A histidine on one helix of the endoribonuclease YoeB, from an Actinomycetes bacterium, offers a binder both a flat ring to lie against and nitrogens to hydrogen-bond with. Hydrophobic and charged side chains from the helices and a nearby strand make up the rest of the site. The binder is a 124-residue nanobody. Every structure and binding outcome here is computed, and none is measured.

Target sequence: MAKRLETFRLTPKAEKDLAHWHRANKAYVEKIDKLIGAIMTSPFEGIGKPEQLVGILEGHWSRRISGKDRLVYYVDGSELVVTQLRHHY

Starting nanobody: QVQLQESGGGLVQPGGSLRLSCAASGRTSNYYGEGWFRQAPGKGREFVASINRIDGDTDYTDSVKGRFTISRDNAKNTMYLQMNNLKPEDTATYYCARFQTLSNYSSPERAAHWGQGTQVTVSS

Co-folded model of the target and the binder:
Amino acid sequence: MAKRLETFRLTPKAEKDLAHWHRANKAYVEKIDKLIGAIMTSPFEGIGKPEQLVGILEGHWSRRISGKDRLVYYVDGSELVVTQLRHHY
Amino acid sequence: QVQLQESGGGLVQPGGSLRLSCAASGRTSNYYGEGWFRQAPGKGREFVASINRIDGDTDYTDSVKGRFTISRDNAKNTMYLQMNNLKPEDTATYYCARFQTLSNYSSPERAAHWGQGTQVTVSS
Repeated sequence: MAKRLETFRLTPKAEKDLAHWHRANKAYVEKIDKLIGAIMTSPFEGIGKPEQLVGILEGHWSRRISGKDRLVYYVDGSELVVTQLRHHY
Repeated sequence: QVQLQESGGGLVQPGGSLRLSCAASGRTSNYYGEGWFRQAPGKGREFVASINRIDGDTDYTDSVKGRFTISRDNAKNTMYLQMNNLKPEDTATYYCARFQTLSNYSSPERAAHWGQGTQVTVSS
């Protein structure tokens, strides 16, 4: 049973991804905001097809923003850490 | 914890100008938006202007568009509101605020931190 989280932050990489979405598609910013709220309430279930990642990203999870773009995150205690918000080519 | 301090308020004649400052001090916390709100006696706290920390995008309430400009000096950790062509209806206590959400900076209930306020009075 997942615990409700208390805080969140974006890494510098995630902040750059967010800046991209502010310029390119503001509807994705709203979606990301909703996904973060959902993750804060229930970190490993809920909207956006939560998926546990493997390999070098073990311990990370993802939520779908759209098509190929994912919100990638991990939980550190009661803090949500968002590491990526965009597929990088 | 962050502390916000407004300054630059005062008494000005209609048509005049003022520049408000909001200096932030204390531990830097994550925030993604900041803005100005105002409250006249007997009224609720109303949105004036906001600026997004990530891309610098700004938003204004309709009654101040073209007259007020929000800006930020990152080196000084200070946000500004340049108020030109002031009118009596601009009279209010002005508050700065910071937001930890990624969007929607026009709702005062979403603010995470508030300053103490500075009075702006526009009177002949």

Numbering runs sequentially along each chain and follows no antibody scheme. In the starting model, the binder's CDR1 meets the target strand: N30 rests on R9, while Y32 touches F8 and L10 and hydrogen-bonds to the L10 backbone. In CDR2, I54 lies against the target's E15, L18, A19 and H22, D55 touches H22, and R53 and D57 form salt bridges with E15 and K26 respectively. In CDR3, L102 sits among the target's F8, L18, D33 and I36, and S103 hydrogen-bonds to D33. Edits are always to the binder, and this design is the current lead at the outset.

Round 1 combines D55→Y and L102→I, and the variant wins on predicted affinity against the starting design. The tyrosine reaches beyond H22 to the target's L18 and A19, while the isoleucine keeps the leucine's contacts and adds I32. The binder's D57 trades its K26 salt bridge for a hydrogen bond to H22, and I54 leaves A19. Broader hydrophobic coverage may explain the gain, though this round cannot separate the edits. Both carry forward.

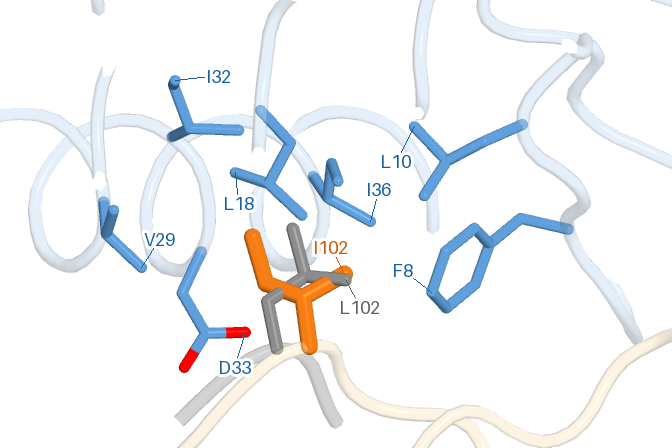
L102→I beside target F8, L18, I32, D33 and I36, with the old side chain gray, the new one orange and target residues blue. Dashes in these pictures mark polar contacts in a single prediction; the description keeps to bonds found in a majority of the models.

Round 2 brings N30→W, Q100→L and I102→H, and the predicted effect is that binding gets weaker. No reliable bound structure emerges. In the current lead, N30 and Q100 only graze the target near F8, whereas I102 nestles among F8, L18, I32 and I36. A polar ring in that greasy patch is a plausible culprit, but the other edits may contribute.

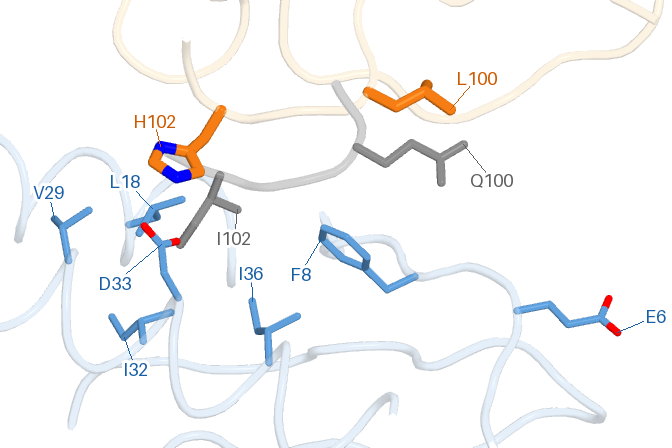
I102→H and Q100→L with target F8, L18, I32 and I36.

Round 3 tests N30→Y, Y31→D and Y55→D, and the binder's modelled hold on the target is weaker. Where this variant sits is uncertain. It gives up the tyrosine that covers target L18, A19 and H22, but also alters two CDR1 residues with little or no steady contact, so the loss has no single clear source.

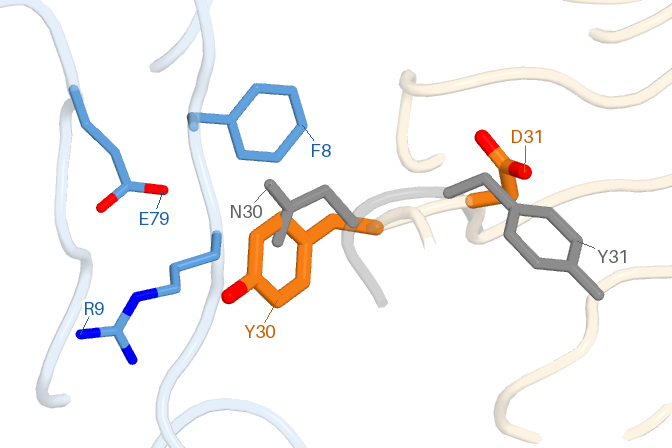
N30→Y and Y31→D near target F8, R9 and E79.

Round 4 pairs Y55→H with S103→E, a mutant predicted to bind less avidly than the current lead. H55 touches and hydrogen-bonds to the target's H22 but no longer covers L18 or A19. E103 reaches V29, yet replaces the hydrogen bond to target D33 with a negative charge close to it. Both repulsion and lost packing could contribute.

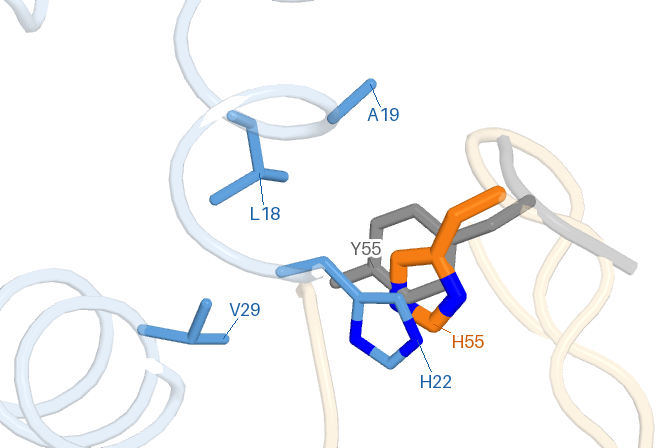
Y55→H facing target L18, A19 and H22.

Round 5 makes Y32→L and I102→V, and the variant loses to the current lead on computed affinity. Its placement is unresolved. Leucine has no hydroxyl to offer the target's L10 backbone and no ring to lay against F8, and valine has less bulk for the patch around L18. Either could loosen the interface.

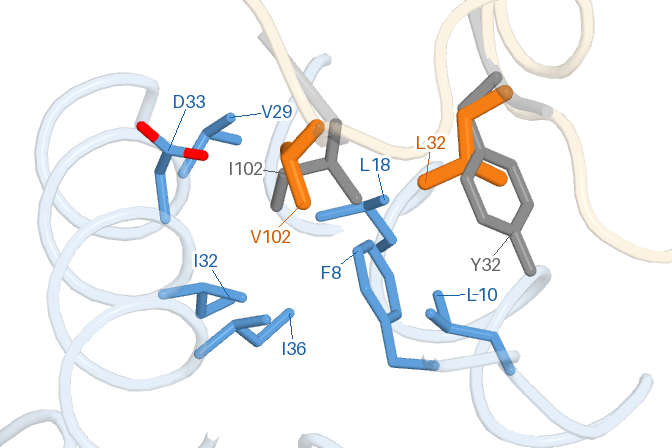
I102→V and Y32→L around target F8, L10, L18 and I36.

Round 6 introduces I54→D and S103→T, and binding is expected to weaken. There is no trustworthy model of the complex. I54 touches the target's E15 in the current lead, so aspartate would probably put two acids together. Threonine retains a hydroxyl for target D33, though its extra methyl may fit poorly.

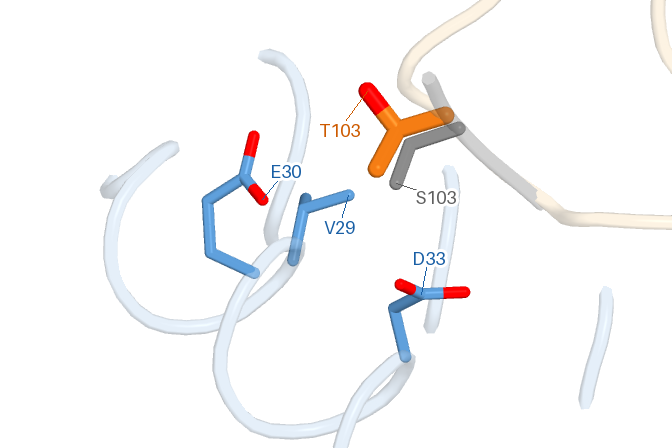
S103→T beside target V29, E30 and D33.

Round 7 applies I102→L alone, and the predicted hold on the target is stronger. The leucine's own contacts do not explain this, since it keeps F8 and L18 but loses I32, D33 and I36. Elsewhere, binder I54 regains A19, R27 pairs with target E79 while approaching the like-charged R9, and R110 loses a salt bridge to D33. This becomes the current lead. It differs from the start only by D55→Y, which points to the tyrosine as the source of the round 1 gain.

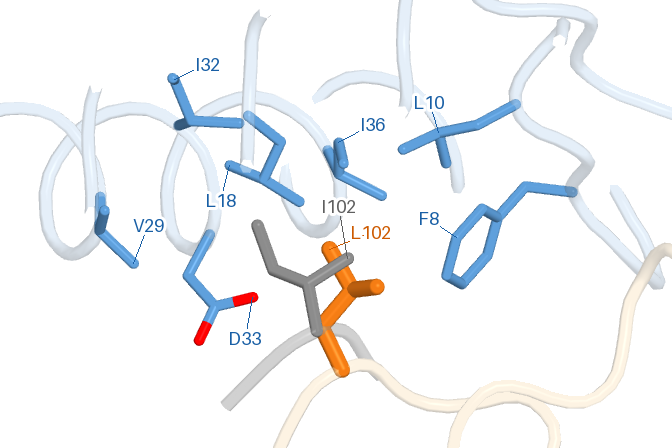
I102→L among target F8, L18, I32, D33 and I36.

Round 8 combines I54→V and T101→S, and the mutant is predicted to bind less avidly than the current lead. V54 keeps the target's E15 and exchanges A19 for L18. S101 loses the threonine's faint touch on F8, while binder L102 picks up D33. These small shifts offer no clear reason for the decline.

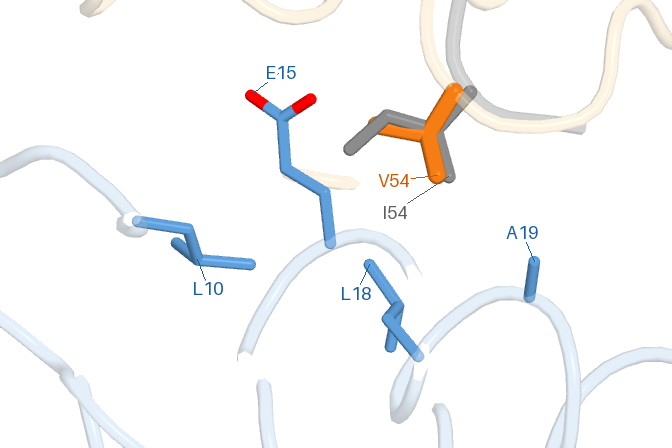
I54→V against target E15, L18 and A19.

Round 9 joins N52→F, I54→V and Y55→D, and the variant beats the current lead on predicted affinity. N52 has no steady contact, but phenylalanine lies against the target's L18 and H22, much as the outgoing Y55 does. D55 now hydrogen-bonds to H22, and V54 keeps E15 and A19. Binder D57 touches H22 and recovers its K26 salt bridge, and the L102 backbone bonds to D33. R27 leaves E79 and R9, and Y32 loses its side-chain packing with L10.

Moving the aromatic ring to 52 seems to preserve hydrophobic cover while freeing 55 for a polar contact, which could explain why Y55→D fares differently than in round 3. No edit is isolated, and all three carry forward.

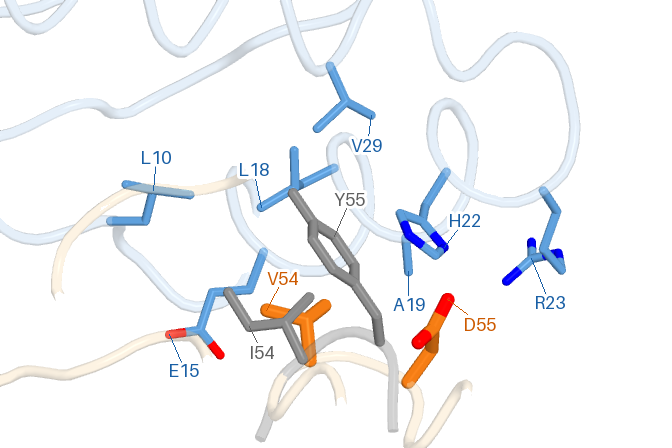
Y55→D and I54→V along target E15, L18, A19 and H22.

Round 10 makes Y32→H, F52→Q and R53→N, and the expected effect is that binding gets far weaker. The variant finds no dependable position on the target. The edits remove the tyrosine that bonds to the L10 backbone, the ring over L18 and H22, and the charge that pairs with E15, so the blame cannot be divided.

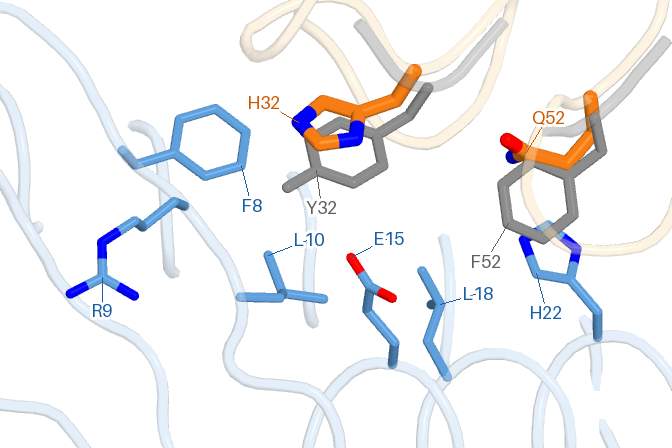
Y32→H and F52→Q near target F8, L10, L18 and H22.

Round 11 tests N30→K, F52→K and D57→E, and the computed hold is much weaker, with no settled binding geometry. Lysine at 52 would bring a charge to the target's hydrophobic L18. N30's hydrogen bond to the F8 backbone, present in the current lead, may also be lost, and the longer acid at 57 may meet K26 differently.

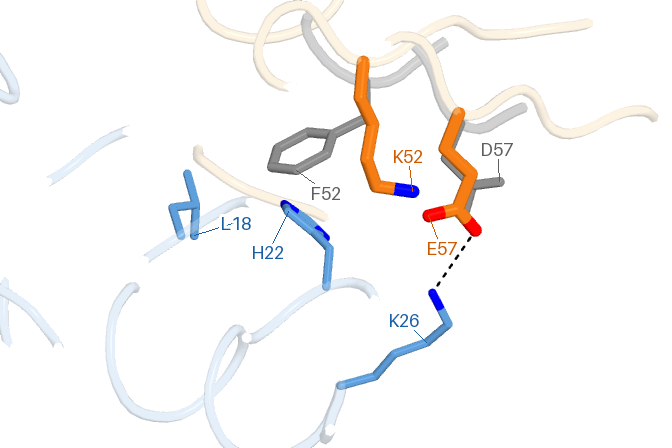
F52→K and D57→E by target L18, H22 and K26.

Round 12 pairs F52→W with R53→K, and the mutant is expected to bind far less avidly than the current lead. Tryptophan covers target L18 and H22 and adds A19, but binder D55 loses its hydrogen bond to H22. K53 keeps the positive charge yet makes no steady contact, leaving E15 without that salt bridge. Arginine's reach may be needed, the larger ring may disturb its neighbours, or both.

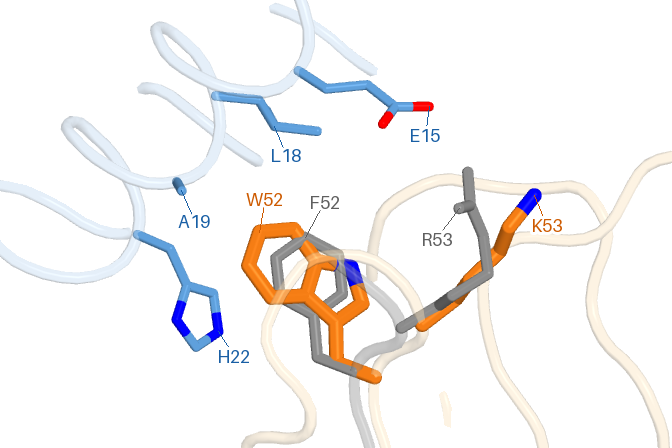
F52→W and R53→K with target E15, L18, A19 and H22.

Round 13 changes only Y32→R, and the variant loses heavily on predicted affinity. No convincing complex forms in the model. Here the cost belongs to one position: a flexible, charged side chain apparently cannot replace a ring that rests on target F8 while the residue bonds to the L10 backbone.

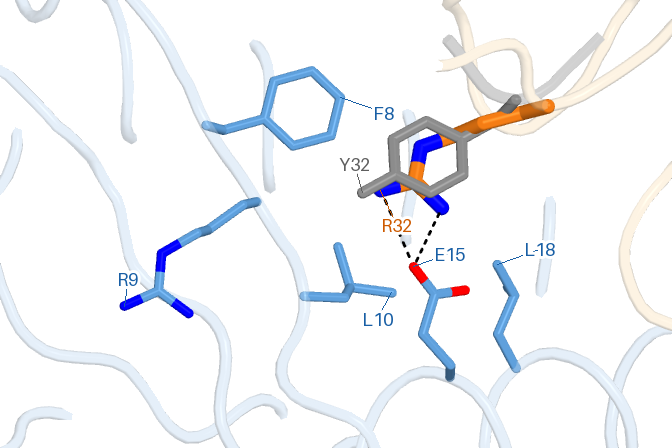
Y32→R beside target F8, R9 and L10.

Round 14 combines D55→L and L102→N, and binding is predicted to become far weaker. The bound arrangement is again uncertain. Leucine's side chain cannot reproduce the hydrogen bond from 55 to target H22, and asparagine puts a polar amide where F8, L18 and I36 would be expected to prefer hydrocarbon.

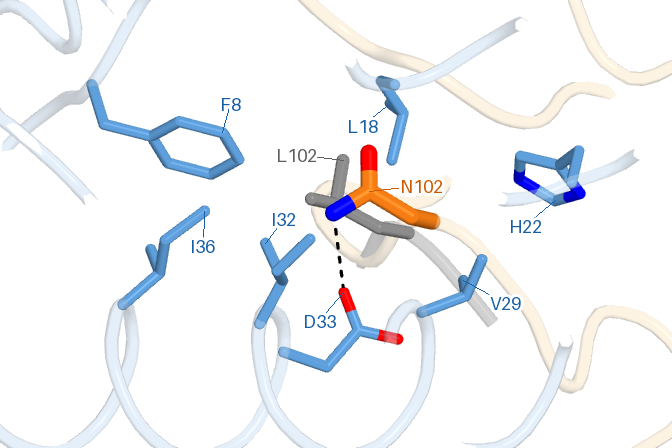
L102→N among target F8, L18, D33 and I36.

Round 15 introduces F52→E and L102→F, and the modelled hold is far weaker, with no credible placement. Both original residues touch the target's L18. Glutamate replaces one with a charge, and phenylalanine, though hydrophobic, may be too bulky for the other's space.

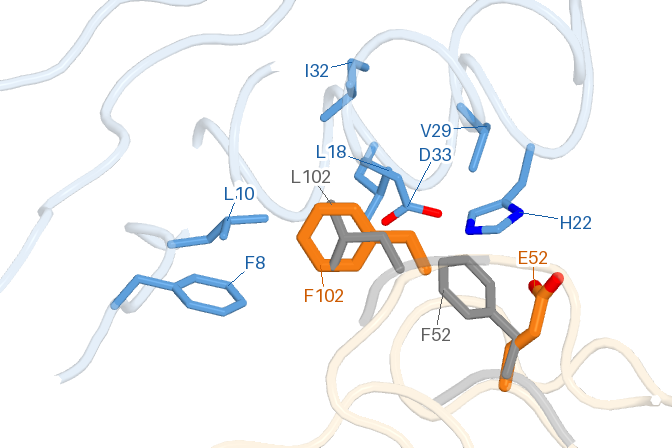
L102→F and F52→E around target F8, L18 and H22.

Round 16 applies N30→W alone, and the mutant is expected to bind less avidly than the current lead. Tryptophan leans on the target's R9, but the asparagine's hydrogen bond to the F8 backbone disappears. The added surface apparently does not repay that loss.

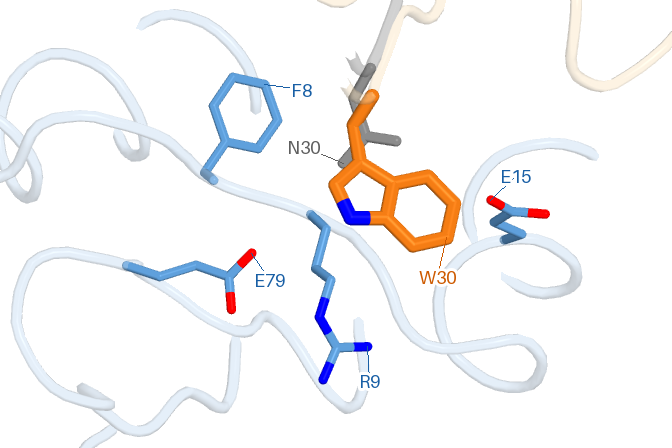
N30→W next to target F8 and R9.

Round 17 pairs F52→Y with T101→S, and the variant wins on predicted affinity against the current lead. Y52 keeps the contacts with target L18 and H22, and S101, like the threonine, only brushes D33. The differences appear nearby, where binder Y32 gains packing with L10 and E15, and V54 with L18. The loops may seat more snugly, but neither edit can be credited alone. Both are kept.

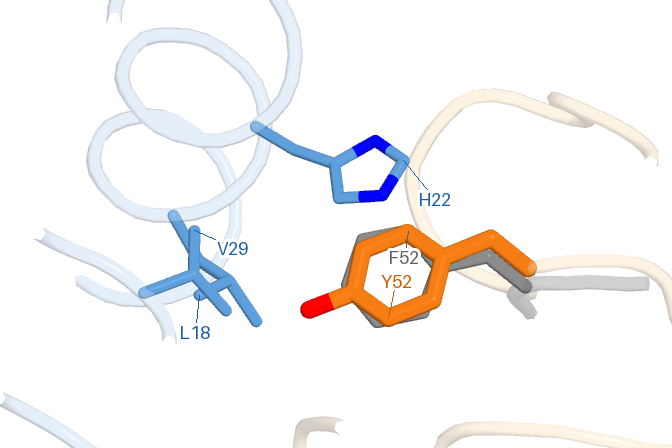
F52→Y over target L18, H22 and V29.

The round 17 design is the best overall, with a confidently modelled interface and far stronger predicted binding than the start. Its net edits are N52→Y, I54→V and T101→S, even though the latter two lose together in round 8, before 52 is aromatic.

Final nanobody: QVQLQESGGGLVQPGGSLRLSCAASGRTSNYYGEGWFRQAPGKGREFVASIYRVDGDTDYTDSVKGRFTISRDNAKNTMYLQMNNLKPEDTATYYCARFQSLSNYSSPERAAHWGQGTQVTVSS

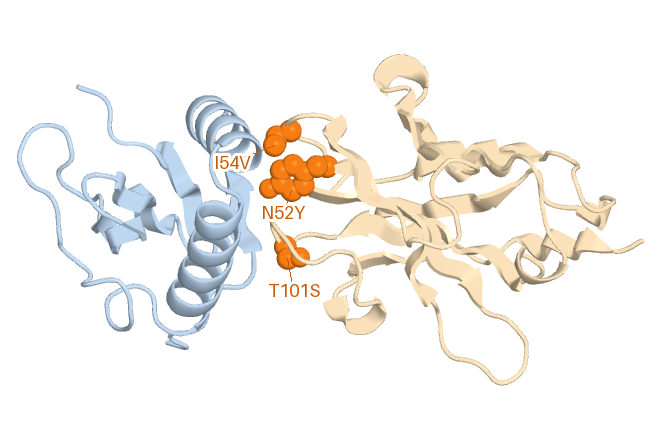
The whole final complex, with the target pale blue, the binder pale orange and side chains that differ from the start as orange spheres.

For this target, the predictions favor hydrophobic cover over F8, L18 and H22, edged with polar partners. On the binder, that means tyrosine at 32 for F8 and the L10 backbone, tyrosine or phenylalanine at 52 for L18 and H22, a compact aliphatic residue at 54, and leucine at 102. Around this core, the best model pairs R53 with the target's E15, D55 with H22, D57 with K26, and S103 and R110 with D33. Position 55 depends on context: tyrosine helps when 52 is asparagine, while aspartate accompanies a ring at 52.

The predictions argue against arginine at 32 and tryptophan at 30, each tested alone. With less certainty, because the edits come in groups, they also disfavor replacing R53, putting nonaromatic polar or charged residues at 52, using polar or bulky ones at 102, and placing acids at 54 or 103, next to the target's E15 and D33.